Scientist: The target is a bacterial tautomerase cis-CaaD-like domain-containing protein.

Target sequence: MPMWKIYVPAGAYTKEQRKAFAESITEVYVNFADLPRFYVVVAFHELPSDTIWVGGDEANDFVRITVDHIARRMPDSDDFRDMAMQAFADAIEPHVSPRGFRWEIHIDETPLQLWWVNGIKPPPAESEAEKEWARLNAAVPYEMV

Starting binder sequence: SEDDPELDLLFGMFERMMKFLLEKIKKALKSGGPSGKEAARKTIKKLVEVYRVFRKYFEEKAKEGIPYAKDLVRKIDETMEFVLREIQ

Predicted structure:
């Protein structure tokens, strides 16, 4: 499950714009990792003026993104990390740069074993059970087949 | 392979990325004109980068003594050959 926390200036995005932003992010994971769509969580946090500061200066034109990656371990390869970050940047750019906003993202990885959904341990990646979770777009009890 | 499920997962990701990018290239070329050609060119560059990144990763695993990775390098090259024919 990727958990995206997106800190934005208050009033910078309408509901429709937030929906489009969240959809762009979700498509990266669905198209490239075939994740169940509900694994992708995007939470917008609106920050009033004077509540975010960069280098000691008030930054009302700044979008800060933090991501927890859990469902898939990133291979230990700088080339792979660069490729993944470029795919994320391509999904982010249309929603921030045309507005003249500066932005910054970082990704933390969390052990797969420390992640449960509705009290259920998620099935192994690309297992038949994960494919069923993707089809239902919901967590359901499963048996290893 | 059940012996290396992490490599199988990564190979699956490679296949999905290549399929997605190939379909995007075909759509861009079908739309035609200078904008379609430019969109196809940019997408081909991404496709080549995906190929290079995954191929290098599996080559490194083969050098570390994982024999299955050698098979995956061959499959990656076969996929790239197929994709190149589809674009032509």
């Amino acid at each position: 499950m990727p958990m995206w926390k997106i800190y934005v200036p208050a009033g910078a995005y309408t509901k429709e714009q937030r929906k489009a932003f969240a959809e762009s992010i979700t498509e990266v994971y669905v198209n490239f990792a075939d994740l169940p769509r509900f694994y992708v969580v995007v939470a917008f946090h609106e920050l009033p003026s004077d509540t975010i500061w960069v280098g000691g200066d008030e930054a009302n034109d700044f979008v800060r993104i933090t991501v927890d990656h859990i469902a898939r371990r990133m291979p230990d390869s700088d080339d792979f990390r660069d490729m993944a970050m470029q795919a994320f940047a391509d999904a982010i750019e249309p929603h921030v740069s045309p507005r003249g906003f500066r932005w910054e993202i970082h990704i933390d990885e969390t052990p797969l074993q420390l992640w449960w959904v509705n009290g259920i341990k998620p099935p192994p990646a690309e297992s038949e059970a994960e494919k069923e979770w993707a089809r239902l777009n919901a967590a359901v009890p499963y048996e290893m087949v | 392979s059940e012996d290396d499920p992490e490599l199988d997962l990564l190979f699956g990701m490679f296949e999905r990325m290549m399929k997605f990018l190939l379909e995007k290239i075909k759509k861009a070329l079908k739309s035609g004109g200078p904008s379609g050609k430019e969109a196809a060119r940019k997408t081909i560059k991404k496709l080549v980068e995906v190929y290079r990144v995954f191929r290098k990763y599996f080559e490194e695993k083969a050098k570390e003594g994982i024999p299955y990775a050698k098979d995956l390098v061959r499959k990656i090259d076969e996929t790239m050959e197929f994709v190149l024919r589809e674009i032509q």

Colleague: All structures and binding effects here are computational predictions rather than laboratory measurements.

Scientist: Do Met13Ile, Arg16Asn and Phe20Tyr, in the binder's first helix, undermine what the starting design does well?

Colleague: No, predicted binding keeps pace. Ile13 gives up the target's Phe80 and only grazes Phe32 and Ala33. Asn16 trades salt bridges to the target's Asp34 and Glu126 for hydrogen bonds to Asp34 and the Phe32 backbone. Tyr20 keeps Phe32 but loses Asn31. The starting sequence remains the working design.

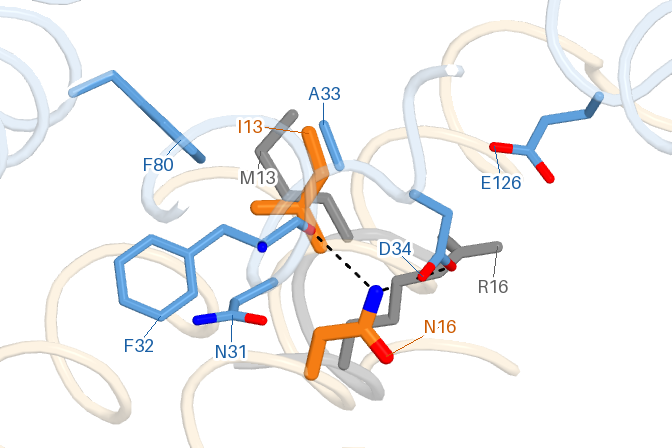
Arg16Asn and Met13Ile, with old side chains in gray, new ones in orange, and target residues including Phe32, Asp34 and Phe80 in blue. Throughout, dashed lines are the polar contacts of just the one model drawn; only those that persist from model to model count as bonds in the text.

Scientist: Would Tyr57Asn, in the second helix, make a stronger or a weaker candidate?

Colleague: Weaker, the predictions suggest. Tyrosine lies against the target's Pro75 and Ser77, whereas asparagine touches Phe80 instead. A small amide probably cannot replace a broad ring against proline, so Tyr57 stays.

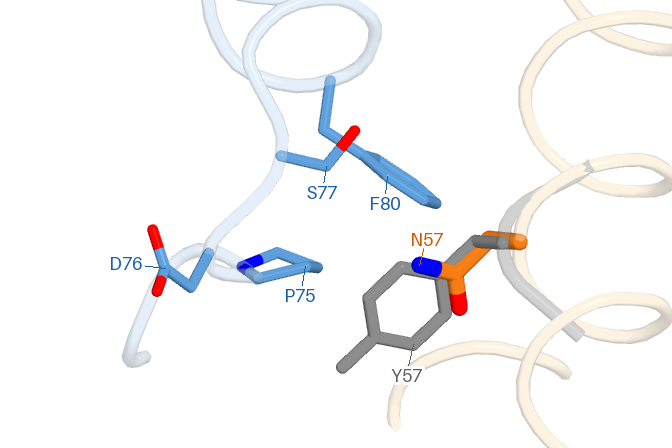
Tyr57Asn near the target's Pro75, Ser77 and Phe80.

Scientist: What's the verdict on Thr79Val, in the binder's third helix?

Colleague: Neutral, with predicted binding about the same. Neither side chain makes lasting contact with the target, which may explain the indifference. The working design keeps threonine.

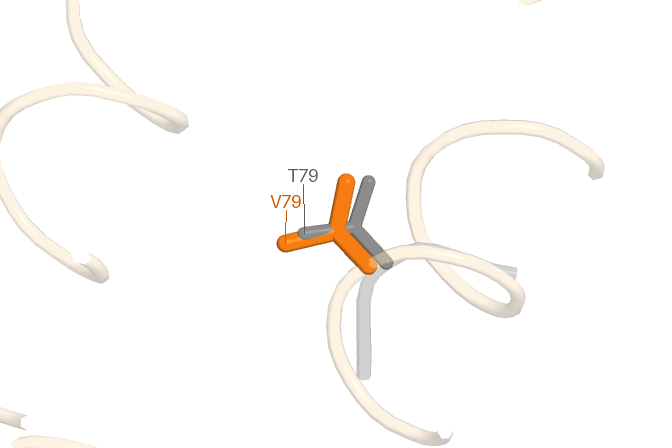
Thr79Val, with no target residue close enough to be drawn.

Scientist: Does Phe20Glu undermine the working design?

Colleague: Yes, in the predictions it does. Phenylalanine rests against the target's Asn31 and Phe32, but glutamate retains only Asn31, and the binder's Leu10 also loses Phe80. A carboxylate is presumably a poor replacement for ring-to-ring packing, and Phe20 stays.

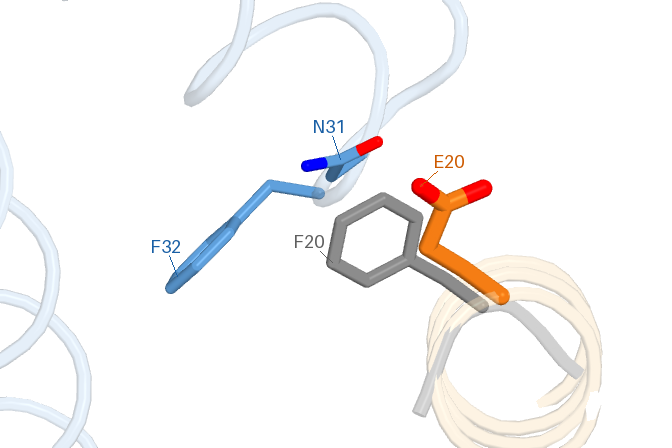
Phe20Glu beside the target's Asn31 and Phe32.

Scientist: Would Leu9Val, in the first helix, be stronger or weaker?

Colleague: Stronger, by prediction, and it becomes the working design. Valine touches the target's Ala125 and Glu126, just as leucine does. Elsewhere, the binder's Tyr57 loses Ser77, but its N-terminal loop gains contacts: Asp4 meets the target's Pro75 and hydrogen-bonds to the Asp76 backbone, while Pro5 reaches Arg73. The shorter side chain may let that end settle closer.

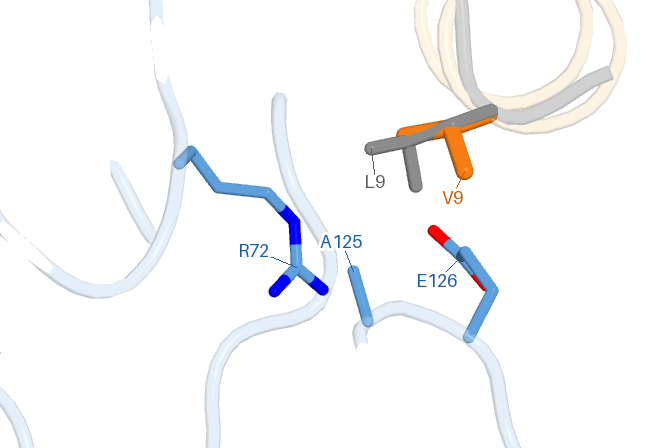
Leu9Val near the target's Arg72, Ala125 and Glu126.

Scientist: What's the verdict on Asp3Thr with Asp4Asn, in that loop?

Colleague: Unfavourable, with weaker predicted binding, so both aspartates stay. Asp3's backbone hydrogen bond to the target's Arg73 disappears, as do Asp4's contacts and Pro5's packing along Arg73, Met74 and Pro75. Negative charge may help draw the loop toward the arginine, though neither substitution can be singled out.

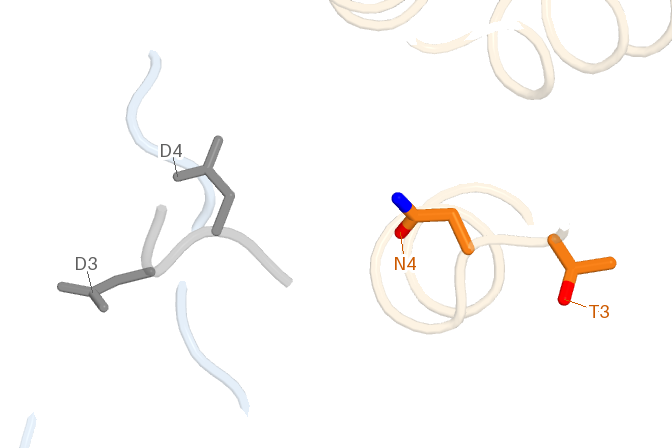
Asp4Asn and Asp3Thr, with the old binder laid onto the new pose and no target residue close enough to be drawn.

Scientist: Do Ser1Thr and Phe20Met undermine the working design?

Colleague: Yes, predicted binding falls, and neither is kept. Thr1 sits against the target's Asp76, which serine only brushes, but Met20 holds Asn31 without Phe32, and the binder's Val9 loses Ala125. Hydrophobicity alone may not suffice at position 20, although the paired change blurs that inference.

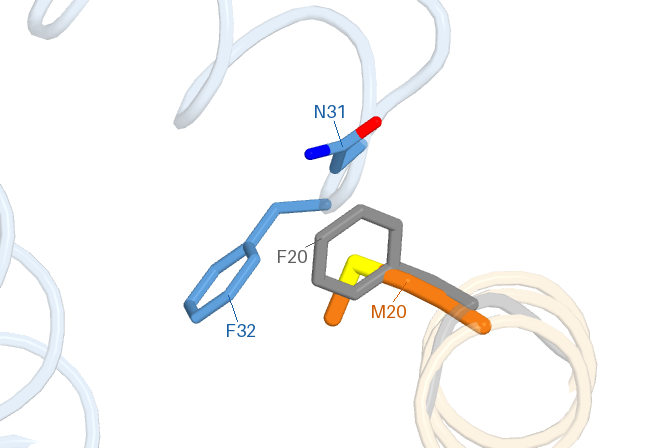
Phe20Met beside the target's Asn31 and Phe32.

Scientist: Would Gly12Val with Arg16Asn make a stronger or a weaker candidate?

Colleague: Stronger, the modelling suggests, and both enter the working design. Val12 reaches the target's Glu126, where glycine offers no contact. Arg16 by now only leans on Asp34, whereas Asn16 hydrogen-bonds to it and touches Phe32. The binder's Tyr57 also regains Ser77. Filling a gap and adding a short polar link could both help, but the credit cannot be divided.

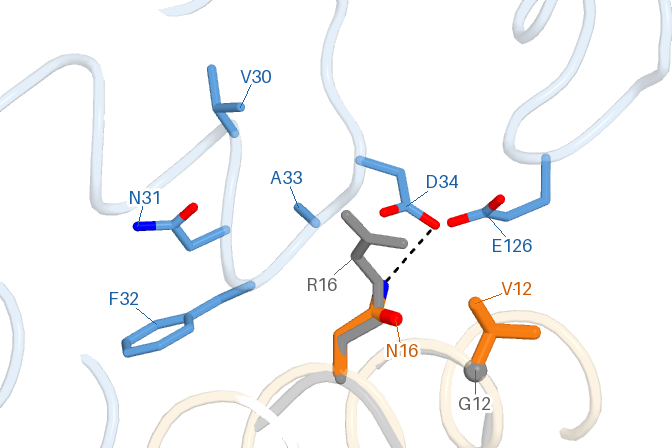
Arg16Asn and Gly12Val near the target's Phe32, Asp34 and Glu126.

Scientist: What's the verdict on Pro5His with Thr43Ser, in the loop and second helix?

Colleague: Neutral in the predictions, so neither is adopted. Histidine exchanges proline's packing for a hydrogen bond to the target's Ala125 backbone. The binder's Asp4 lets go, while its Glu6 gains a salt bridge to Arg73, perhaps compensating. Position 43 stays clear of the target either way.

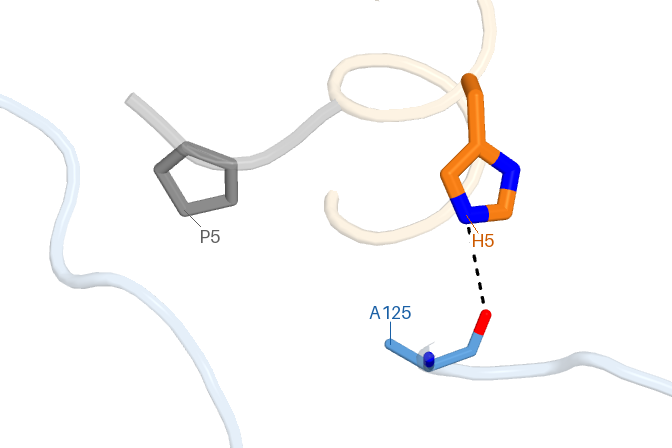
Pro5His near the target's Ala125, with the old binder laid onto the new pose.

Scientist: Do Pro5Ala, Leu10Lys and Met17Leu undermine the working design?

Colleague: Yes, predicted binding drops sharply, and all are discarded. Ala5 has no stable contact, and Asp4 detaches too. Lys10 keeps the target's Pro75 and hydrogen-bonds to the Arg73 backbone, but brings charge to a nonpolar spot. Leu17 keeps Phe32 yet loses Met83, so it no longer spans two target helices. Any of these could contribute.

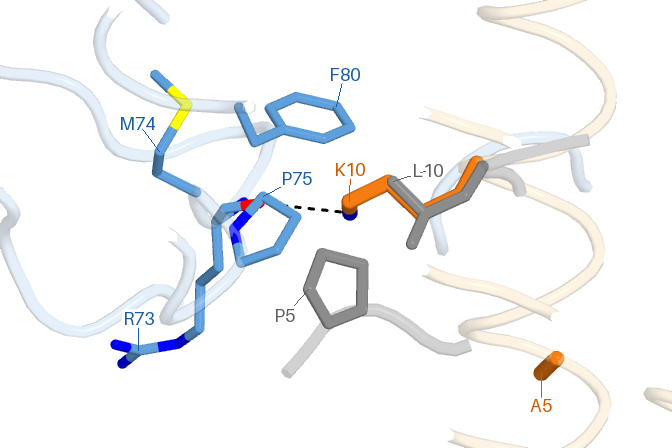
Leu10Lys and Pro5Ala near the target's Arg73, Met74, Pro75 and Phe80.

Scientist: Would Val9Glu, Phe54Tyr and Lys56Gln be stronger or weaker?

Colleague: Much weaker, as modelled, so they are dropped. Glu9 loses the target's Ala125 and hardly meets Glu126, whose like charge may repel it. In the second helix, Tyr54 keeps Phe80 but loses Met83, and Gln56 reduces the salt bridge with Asp79 to a hydrogen bond. The binder also shifts position and sheds loop contacts.

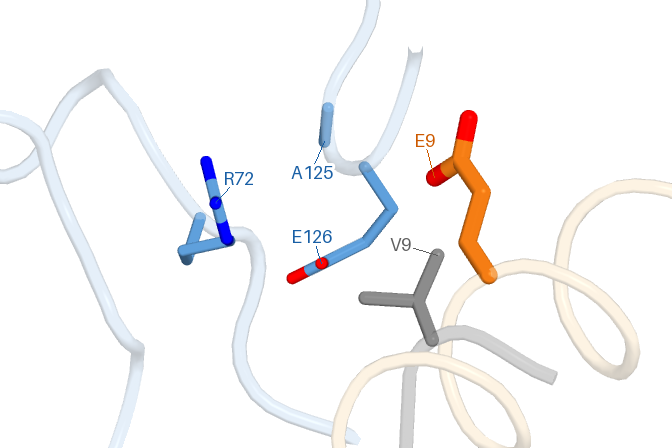
Val9Glu near the target's Arg72, Ala125 and Glu126.

Scientist: What's the verdict on Val9Thr with Leu10Met?

Colleague: Very unfavourable for predicted binding, and neither stays. Thr9 leaves the target's Ala125 and Glu126 for Arg72. Met10 keeps Pro75 and adds Phe80, yet the binder's Asp4 comes away and Pro5 loses Arg73. Threonine is shaped like valine, so its polarity is a suspect, though methionine could also disturb the fit.

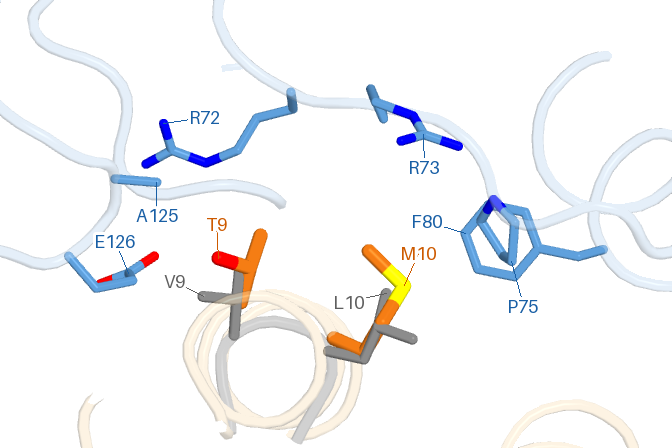
Val9Thr and Leu10Met near the target's Arg72, Pro75, Phe80, Ala125 and Glu126.

Scientist: Do Val12Ile, Phe20Asp and Lys46Gly undermine the working design?

Colleague: Yes, binding is predicted to weaken, so we leave them out. Ile12 preserves the contact with the target's Glu126. Asp20 touches Phe32 but loses Asn31 and has no ring to offer. Gly46 removes the salt bridge to Asp90 and may loosen the binder's second helix. Those last two look the likelier causes.

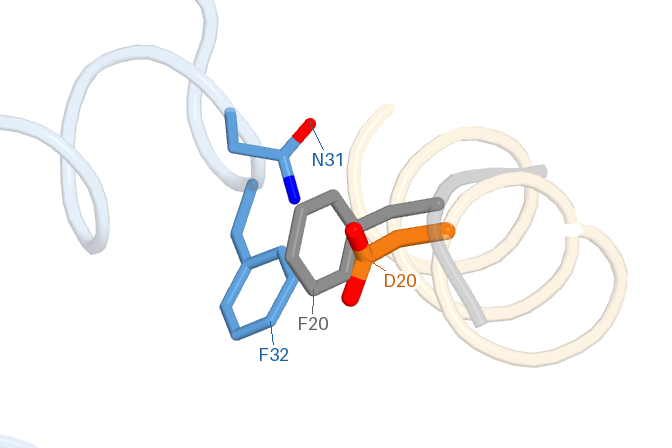
Phe20Asp beside the target's Asn31 and Phe32.

Scientist: Would Val50Trp, Val53Gly and Lys56Leu, all in the second helix, be stronger or weaker?

Colleague: Far weaker in the predictions, and none is retained. Val53 nestles among the target's Asp79, Phe80 and Met83, whereas glycine merely grazes Met83. Leu56 cannot form the salt bridge to Asp79. Trp50 still touches Met83, but its bulk may be why the binder's Met17 no longer does.

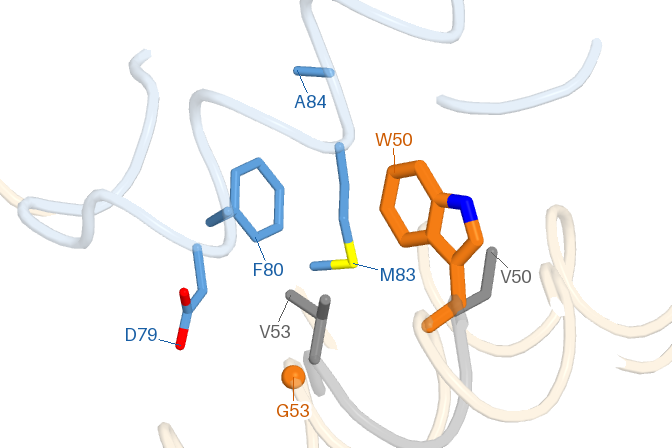
Val53Gly and Val50Trp near the target's Asp79, Phe80 and Met83.

Scientist: What's the verdict on Phe20Thr with Arg52Met?

Colleague: Unfavourable, with weaker computed binding, so the working design stands. Thr20 keeps the target's Asn31 but loses Phe32, as does the binder's Asn16. In the second helix, Met52 gives up only a faint contact with Asp79, making the missing ring the more plausible cause.

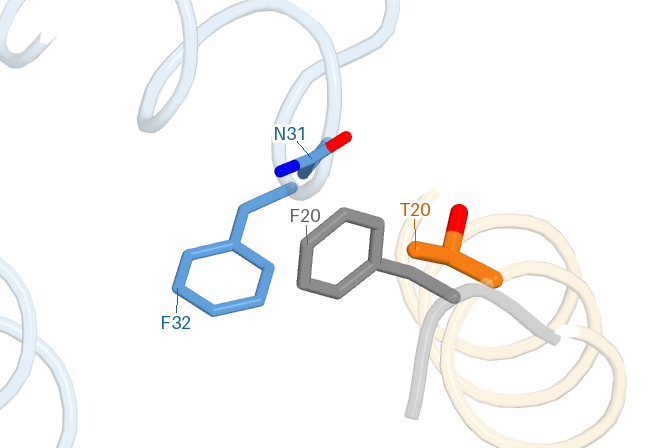
Phe20Thr beside the target's Asn31 and Phe32.

Scientist: Does Leu10Pro undermine the working design?

Colleague: Yes, severely, according to the predictions, so Leu10 stays. Proline still touches the target's Pro75, but the binder's Asp4 detaches and Pro5 loses Arg73. Proline cannot donate a backbone hydrogen bond and may distort the first helix, misplacing the adjoining loop.

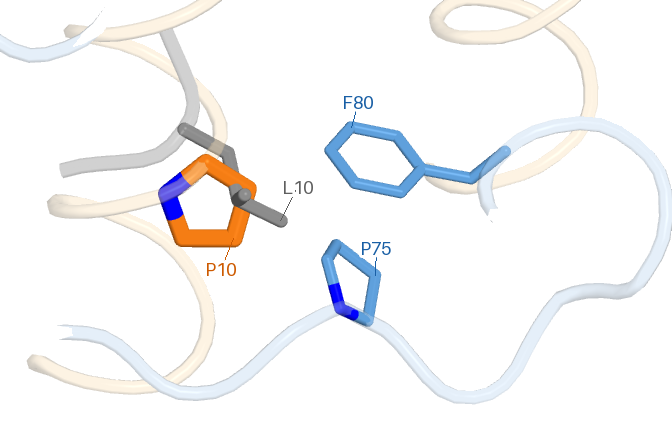
Leu10Pro near the target's Pro75 and Phe80.

Scientist: Would Leu21Tyr, Lys27Glu and Glu81Ala be stronger or weaker?

Colleague: Stronger, it seems from the modelling, and all three join the working design. Tyr21, in the first helix, reaches the target's Phe32, which leucine does not, although the binder's Tyr57 loses Ser77. Positions 27 and 81 make no lasting target contact before or after. The added aromatic packing is an appealing explanation, but it is never tested alone.

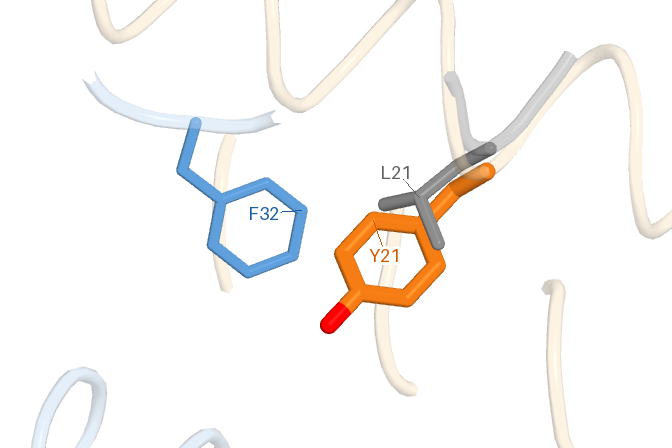
Leu21Tyr beside the target's Phe32.

Scientist: What's the verdict on Pro5His by itself?

Colleague: Neutral, with predicted binding essentially unchanged, so proline stays. Histidine again leaves the target's Arg73, Met74 and Pro75 for the Ala125 backbone, and Asp4 releases as Glu6 pairs with Arg73. The loop apparently has two comparable arrangements, so losing Asp4's contacts need not be costly in itself.

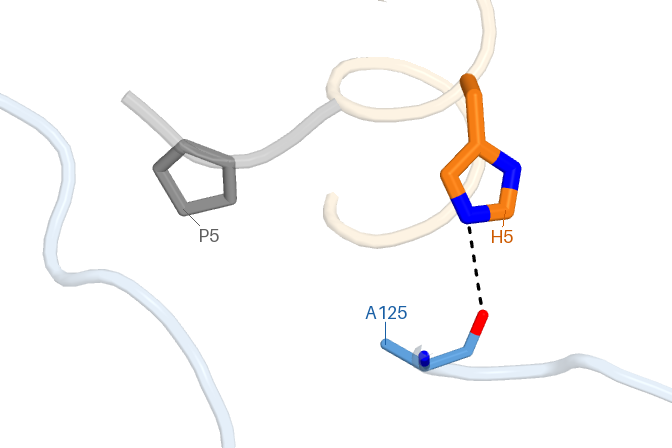
Pro5His near the target's Ala125, with the old binder laid onto the new pose.

Scientist: Do Phe20Tyr and Lys24Arg undermine the working design?

Colleague: No, predicted binding keeps pace, though they are not adopted. Tyr20 preserves contact with both Asn31 and Phe32 on the target, consistent with the ring being what matters. Neither residue at position 24 engages the target.

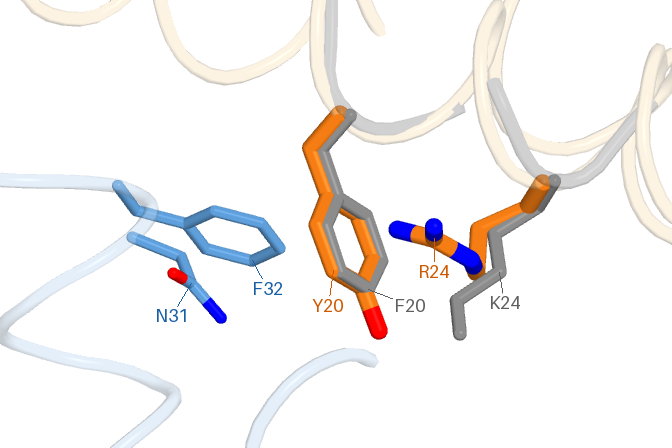
Phe20Tyr and Lys24Arg, with the target's Asn31 and Phe32.

Scientist: Which design comes out best overall?

Colleague: The one carrying Leu9Val, Gly12Val, Arg16Asn, Leu21Tyr, Lys27Glu and Glu81Ala. Its predicted binding is far better than the starting design's, and its interface is modelled with confidence.

Final sequence: SEDDPELDVLFVMFENMMKFYLEKIKEALKSGGPSGKEAARKTIKKLVEVYRVFRKYFEEKAKEGIPYAKDLVRKIDETMAFVLREIQ

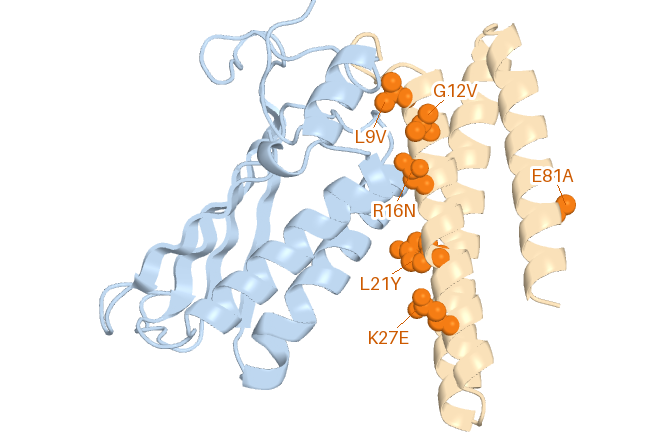
The final complex, with the target in pale blue, the binder in pale orange, and side chains that differ from the start as orange spheres.

Scientist: What does this target want from a binder?

Colleague: The predictions favour nonpolar coverage of its Phe32, Pro75, Phe80 and Met83. Against Phe32, they prefer an aromatic ring at binder position 20, with Tyr21 possibly helping. The binder's Met13, Met17, Val50, Val53 and Phe54 cover the Phe80 and Met83 patch, while Leu10 and the ring of Tyr57 meet Pro75.

Around that core, the favoured design places small nonpolar valines at 9 and 12 beside the target's Glu126, and Asn16 as a hydrogen-bonding partner for Asp34. Its Lys46 and Lys56 pair with the target's Asp90 and Asp79, and an acidic N-terminal loop lies near Arg73.

The predictions argue against losing the rings at binder positions 20 or 57, and against proline at 10. Less certainly, because these changes come in groups, they discourage polar residues at 9, neutralising the loop's aspartates, hollowing out position 53, and removing those two lysines.